How does a small helical protein cover an exposed hydrophobic patch when charged side chains line its edges? That is the problem posed by this site on a cytoplasmic protein from Fusobacterium, where a helix and neighbouring strands present phenylalanines and other nonpolar residues among several glutamates.

Target sequence: MREAKLNSEIKTMRIKDSGKTKEEALGKIFASFRRKVQTEITGVIVKLEPLETYLLDIKEEKKIERFLELFMPREKTIYHIEMEIEYEVKYIKL

Starting minibinder, 86 residues: MLAILRGLVHAFENNDDGLDTLAEEAMRIFKKAKREGVDPKALKKVARRLTKAARGAVKRHKAGGRTFTDEQAAIIEKLLNYLEQQ

Backbone model:
């Protein structure tokens, strides 16, 4: 290839994840962001810059665990969070 | 905004990849939170926790054979310098 063409796009991505705390769920979203962008981009990412971040939804899911502690059920809360991240990506198509 | 910042700190504490991206996002959101008048006491606590996490990440990479590029290290150091002035 004599010339690699640098592409530049501004895109958005909605990411959902969950955790035992809101902090954990948000942390998973941010940790996965770059990986998810690489999955969608065919080529080599040269620069990835987040521009804006929006918290779209927070849902609580409450579960009761009753297996080996029949007289002491335990309530377990799972937070489901959806975010939208606007980003700029520069990449070279292969 | 505080919840987002705490999430970013959590990501810093529990990951070794993409820390340059996390640092840029953290700095941007922290600056926005200050402009919008978010509780200064809470922001100071976030700043201290984020500083500890960022220093730990740099120390682990220098000691353990995960490598930053010079560019990645500069971005994380920029975050540290910003936070130390807060």

The binder meets the site mainly through its first two helices, which gather around target Phe30. Target Glu23 and Glu24 lie on one side, and Glu52 on the other. All structures and binding outcomes here are computed, and none is measured. Each trial mutates the binder and is compared with the baseline, the best design so far.

Problem 1. What does H10R, in the binder's first helix, do to predicted affinity?

Solution. Predicted affinity decreases sharply, and the starting design remains the baseline. Binder His10 rests against target Glu23 and Glu24, so arginine might seem a natural partner, yet the variant cannot be placed reliably. Opposite charge is apparently not enough here.

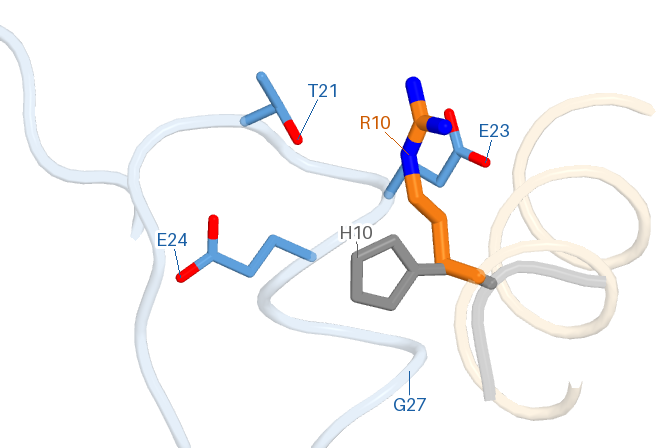
H10R overlaid on the baseline pose, with the old side chain gray, the new one orange, and target Thr21, Glu23, Glu24 and Gly27 blue. Only one of the repeated predictions is pictured each time, with dashes for its possible hydrogen bonds; the description keeps to bonds found in a majority of the models.

Problem 2. How does R28D, in the second helix, fare?

Solution. It is predicted to weaken binding greatly and is dropped. Binder Arg28 forms a salt bridge with target Glu52 and hydrogen bonds with target Thr53 and the Leu51 backbone. The variant's pose is uncertain, but aspartate probably lacks the reach for these bonds and repels the glutamate.

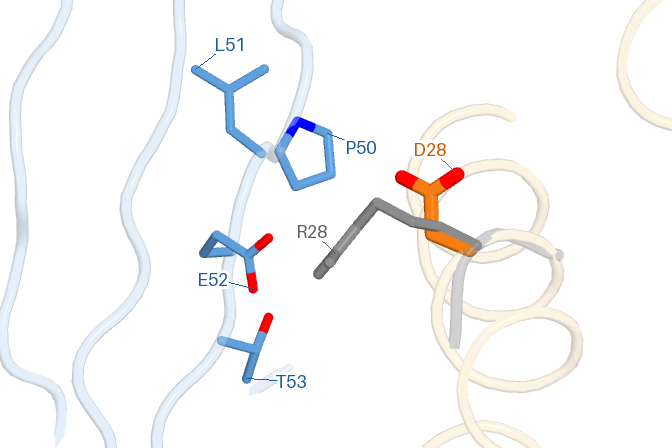
R28D overlaid on the baseline pose, beside target Pro50, Leu51, Glu52 and Thr53.

Problem 3. What follows from R49L, in the third helix?

Solution. Predicted affinity is much lower, so arginine stays. Binder Arg49 makes a salt bridge with target Glu23, which leucine cannot supply. No dependable complex emerges, and the missing charge pair is a likely cause.

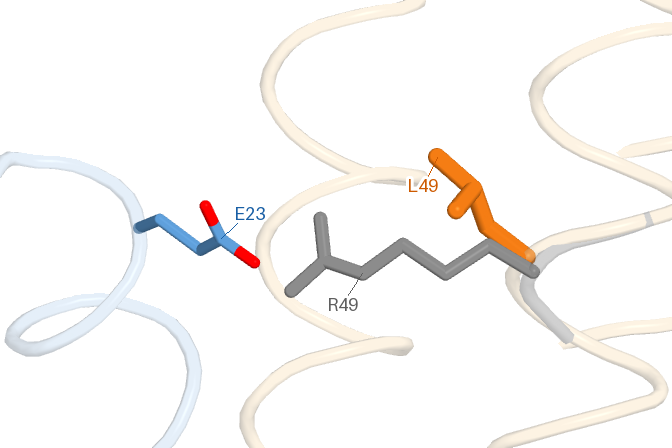
R49L overlaid on the baseline pose, with target Glu23.

Problem 4. Does H10V change predicted affinity?

Solution. It stays about the same, and the baseline stands. Binder Val10 keeps histidine's contact with target Glu23 and exchanges Glu24 for Gly27. A compact nonpolar group seems able to replace the ring, suggesting that packing matters more than charge at this position.

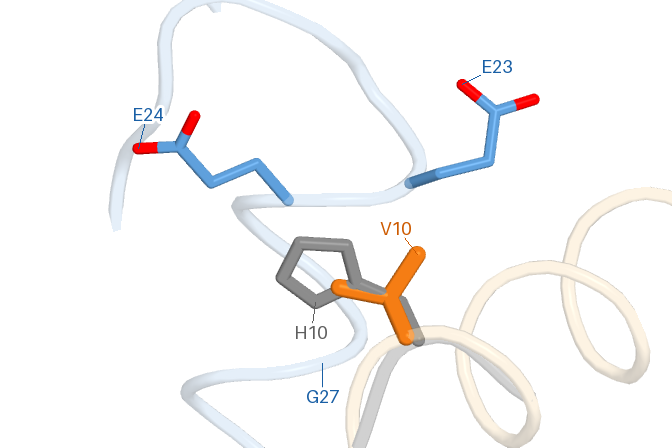
H10V with target Glu23, Glu24 and Gly27.

Problem 5. What happens when A3L and A11Q enter the first helix together?

Solution. The pair is predicted to weaken binding and is not kept. Binder Ala3 only grazes target Leu26, while binder Ala11 sits against target Gly27. Both mutations add bulk, but the resulting pose is unreliable, and this trial cannot separate their effects.

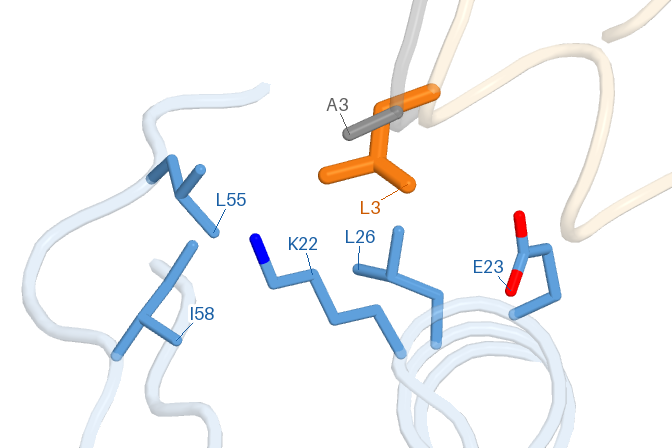
A3L with target Lys22, Glu23, Leu26, Leu55 and Ile58.

Problem 6. How does the design respond to R6N in the first helix with G18T in the following loop?

Solution. Predicted affinity decreases steeply, and both are discarded. Binder Arg6 lies against target Glu23, and binder Gly18 brushes target Arg34. The variant has no well-defined placement. Losing a long cation or restricting a flexible loop could each be responsible.

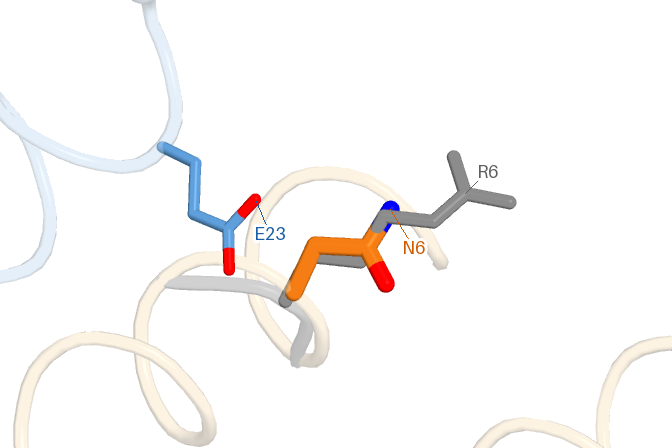
R6N overlaid on the baseline pose, with target Glu23.

Problem 7. What is the effect of H10N?

Solution. Predicted affinity is far lower, so histidine remains. Its packing against target Glu23 and Glu24 gives way to an uncertain pose. Since valine is tolerated while arginine and asparagine are not, the position may need a ring or compact nonpolar surface that these strongly polar side chains lack.

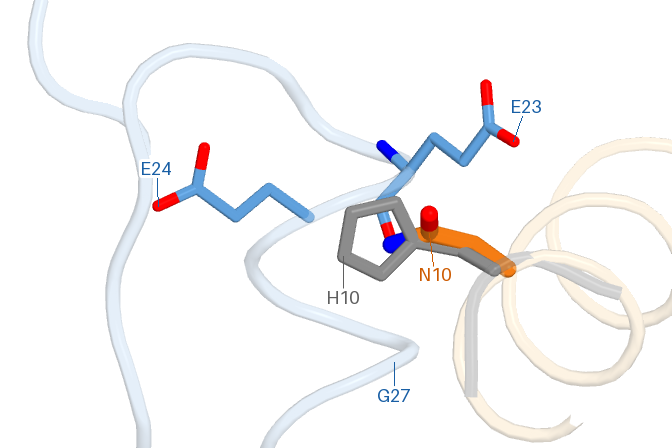
H10N overlaid on the baseline pose, near target Glu23, Glu24 and Gly27.

Problem 8. What comes of reversing a charge in the second helix with E25K?

Solution. The reversal is predicted to weaken binding severely and is set aside. Binder Glu25 touches target Phe30 and Pro50 and hydrogen bonds to target Thr53. Lysine yields no trustworthy model, but it may lose that bond while still bringing a charge into largely nonpolar surroundings.

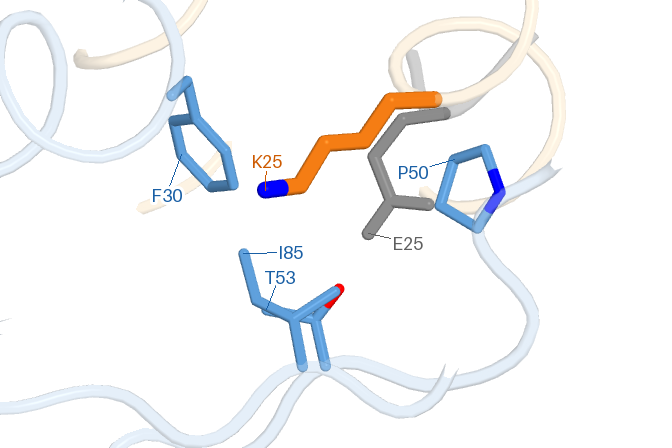
E25K overlaid on the baseline pose, among target Phe30, Pro50, Thr53 and Ile85.

Problem 9. How does I4V, in the first helix, compare with the baseline?

Solution. Predicted affinity is lower, and the baseline holds. Binder Ile4 nestles against target Phe30 and Met83. Valine is one carbon smaller and plausibly fills this hydrophobic space less well, although its pose is too uncertain to confirm that.

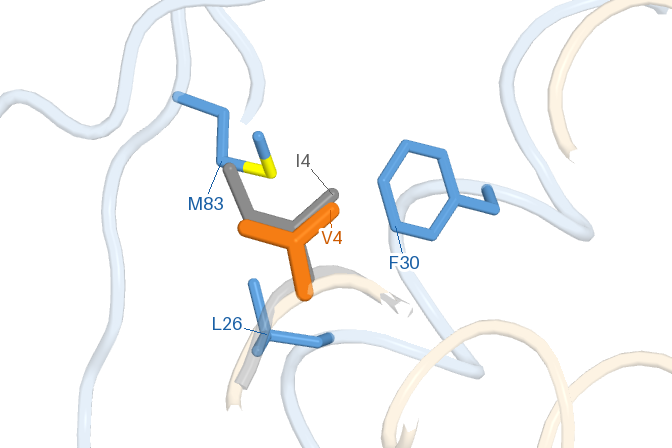
I4V overlaid on the baseline pose, with target Leu26, Phe30 and Met83.

Problem 10. What does K32Y do, late in the second helix?

Solution. It decreases predicted affinity, so lysine is retained. Binder Lys32 pairs with target Glu52 in a salt bridge. The variant cannot be positioned with confidence, but neutral tyrosine presumably gives up that attraction.

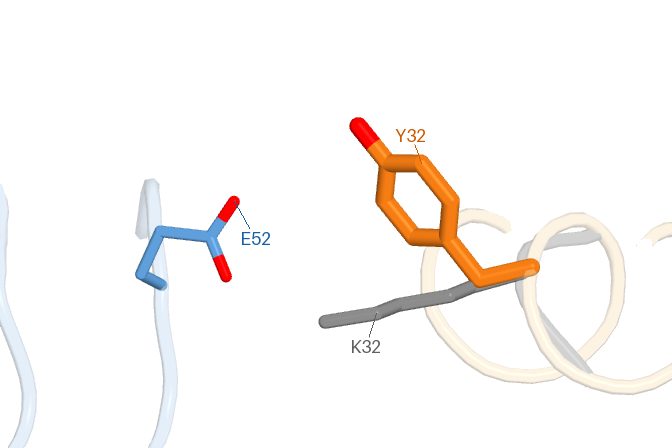
K32Y overlaid on the baseline pose, with target Glu52.

Problem 11. What is the result of A3L alone?

Solution. Predicted affinity increases greatly, and this variant becomes the baseline. Where alanine scarcely reaches target Leu26, binder Leu3 packs against target Lys22, Glu23 and Leu26, probably filling unused space. Binder Arg6 also gains a salt bridge with target Glu23, and binder Ile29 a contact with target Thr53. This implicates A11Q in the loss in trial 5.

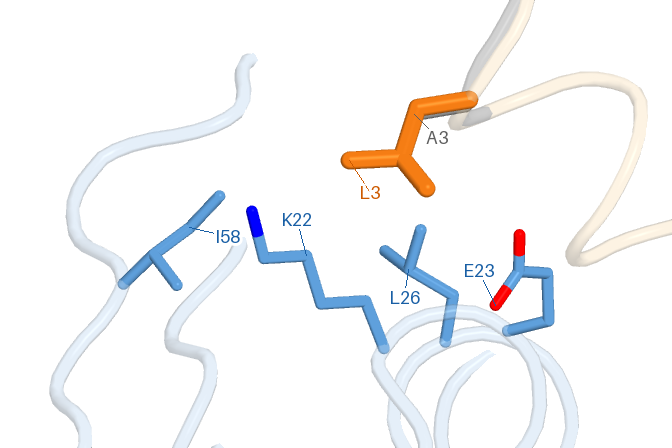
A3L with target Lys22, Glu23, Leu26 and Ile58.

Problem 12. How does G7A, in the first helix, affect the design?

Solution. It is predicted to weaken binding drastically, so glycine stays. Binder Gly7 lightly touches target Glu23, Leu26, Gly27 and Phe30, and with alanine no reliable pose is found. The binder and target helices may approach too closely here to admit even a methyl group.

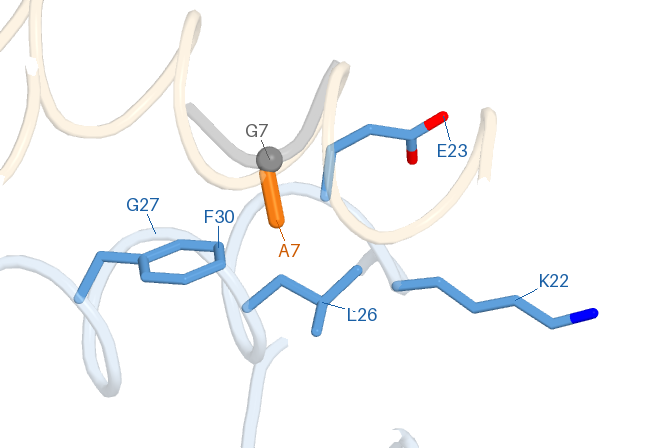
G7A overlaid on the baseline pose, facing target Lys22, Glu23, Leu26, Gly27 and Phe30.

Problem 13. What happens with E25F?

Solution. Predicted affinity is higher, and E25F joins A3L in the baseline. Glutamate contacts target Phe30 and Pro50, whereas phenylalanine also reaches target Phe33, Thr53 and Ile85. An aromatic ring seems to suit this mostly hydrophobic patch better than either charge. The gain comes although binder Arg28 loses its packing against target Pro50, as does binder Ile29 against target Thr53.

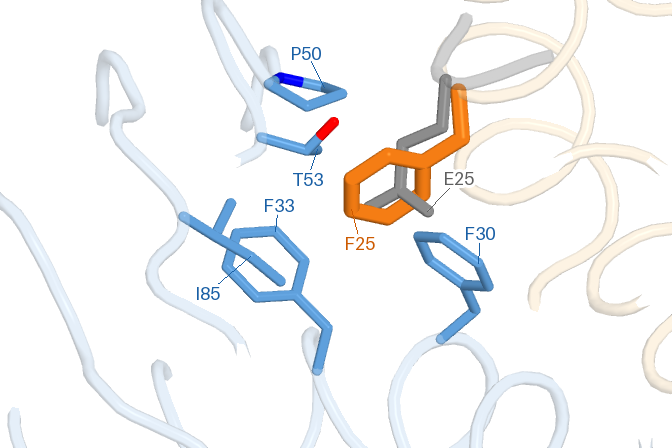
E25F with target Phe30, Phe33, Pro50, Thr53 and Ile85.

Problem 14. What do R6K in the first helix and I29S in the second do together?

Solution. Predicted affinity is essentially unchanged, and neither is carried forward. Binder Lys6 still lies against target Glu23 but lacks arginine's salt bridge. Binder Ser29 gives up isoleucine's contact with target Phe30 and only skims target Thr53. The contacts do not explain why these losses cost so little.

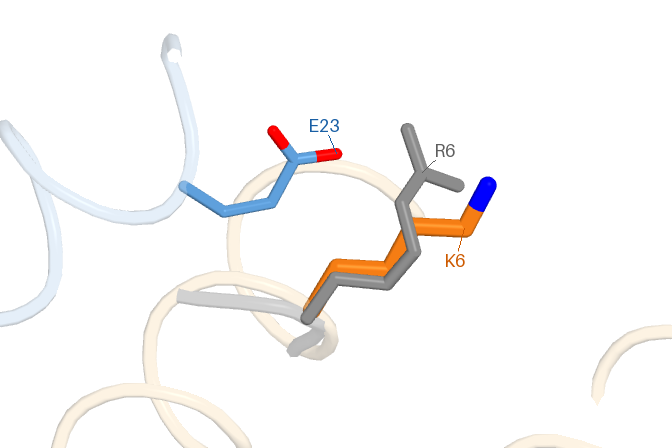
R6K with target Glu23.

Problem 15. How does I4L fare when combined with E24M in the second helix?

Solution. Together they are predicted to strengthen binding, and both enter the baseline. Binder Ile4 contacts only target Phe30 at this stage, while leucine adds target Leu26 and Met83. Binder Met24 keeps glutamate's contact with target Pro50 and adds target Glu49. Better hydrophobic fit and removal of a negative charge near Glu49 are both plausible reasons, but neither mutation is tested alone.

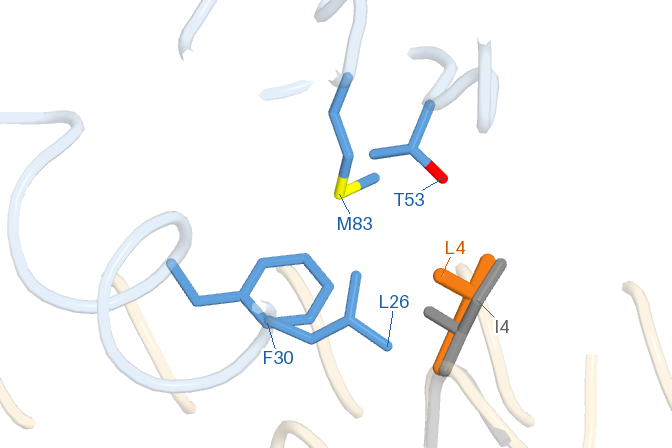
I4L with target Leu26, Phe30, Thr53 and Met83.

Problem 16. Does L3M shift predicted affinity?

Solution. It remains about level, so leucine is kept. Methionine preserves the contacts with target Lys22 and Leu26 and trades target Glu23 for Ile58. Either sizeable nonpolar side chain appears able to fill this space.

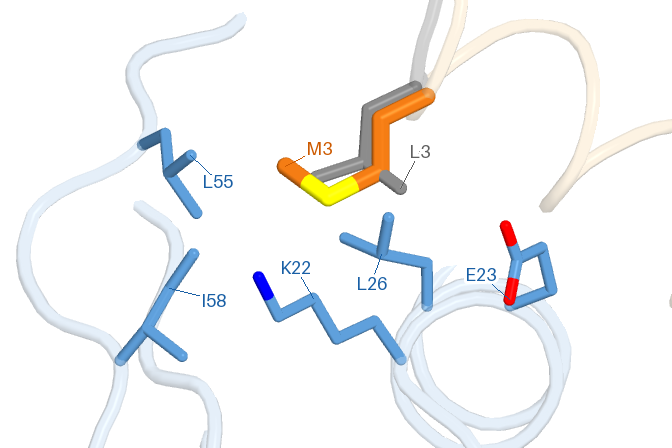
L3M with target Lys22, Glu23, Leu26, Leu55 and Ile58.

Problem 17. What does A11Q do as a single mutation?

Solution. Predicted affinity decreases, leaving the baseline as it is. Glutamine retains alanine's contact with target Gly27 and adds target Ala31, but binder Thr21 loses touch with target Phe33. The larger side chain may nudge the surfaces apart, consistent with trial 5.

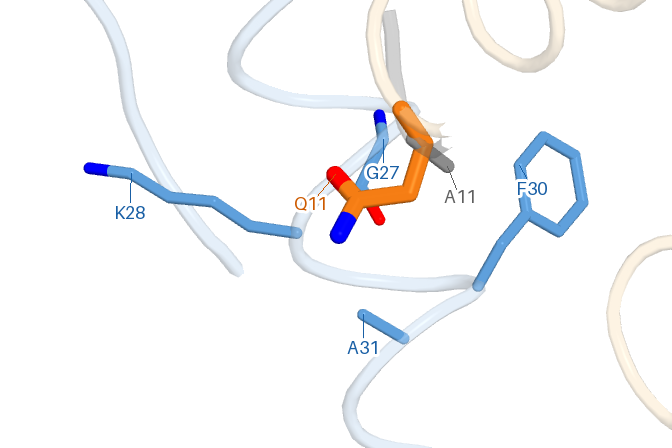
A11Q with target Gly27, Lys28, Phe30 and Ala31.

Problem 18. What is the outcome of I29Y?

Solution. It is predicted to weaken binding and is not adopted. Like isoleucine, tyrosine touches target Phe30, and it adds packing and a hydrogen bond with target Thr53. However, binder Leu4 loses target Phe30 and Met83, and binder Phe25 loses target Thr53. The bulky ring probably makes its contacts at its neighbours' expense.

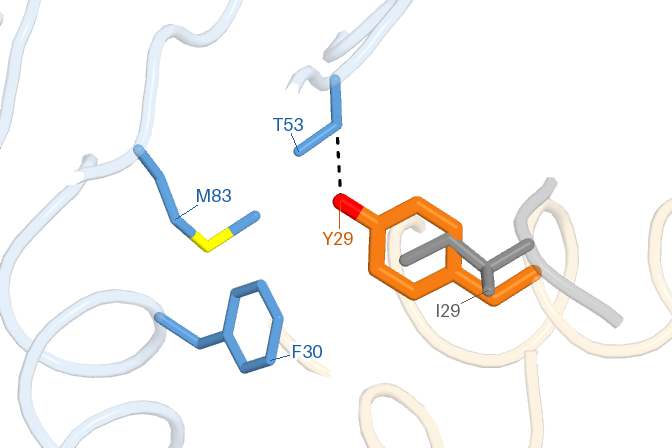
I29Y with target Phe30, Thr53 and Met83.

The best design overall comes from trial 15 and carries A3L, I4L, E24M and E25F. Its interface is modelled with confidence, and its predicted affinity is much higher than that of the starting design.

Final sequence: MLLLLRGLVHAFENNDDGLDTLAMFAMRIFKKAKREGVDPKALKKVARRLTKAARGAVKRHKAGGRTFTDEQAAIIEKLLNYLEQQ

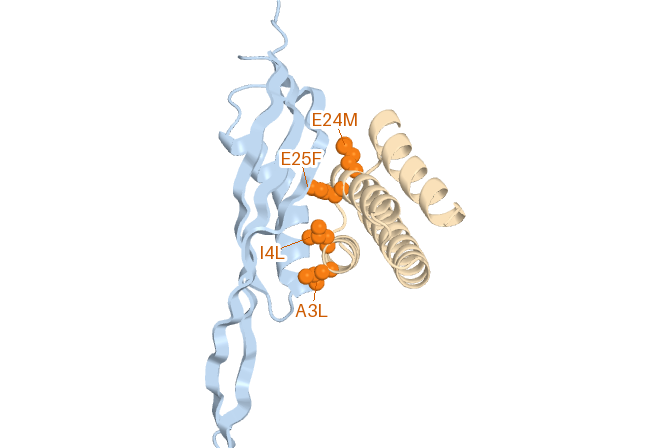
The final complex, with the target pale blue, the binder pale orange, and side chains that differ from the start as orange spheres.

Against this target, the predictions favor a closely fitted hydrophobic centre. Binder Leu4, Leu8, Leu22, Phe25 and Ile29 surround target Phe30, with the aromatic ring at position 25 extending to target Phe33 and Ile85. Leucine or methionine at binder position 3 covers target Leu26. Leu4 and Met24 in the binder are supported only as a pair. Near target Gly27, the binder does best with small residues, Gly7 and Ala11, and with histidine or valine at position 10.

Around that centre, the predictions favor complementary charges: binder Arg6 and Arg49 toward target Glu23, and binder Arg28 and Lys32 toward target Glu49 and Glu52. Binder Asp20 also pairs with target Arg34 in the final model, though no trial tests it. The predictions disfavor removing the positive charge at binder positions 28, 32 or 49, adding bulk at 7, 11 or 29, shortening the side chain at 4, leaving a charge at 25, and placing arginine or asparagine at 10.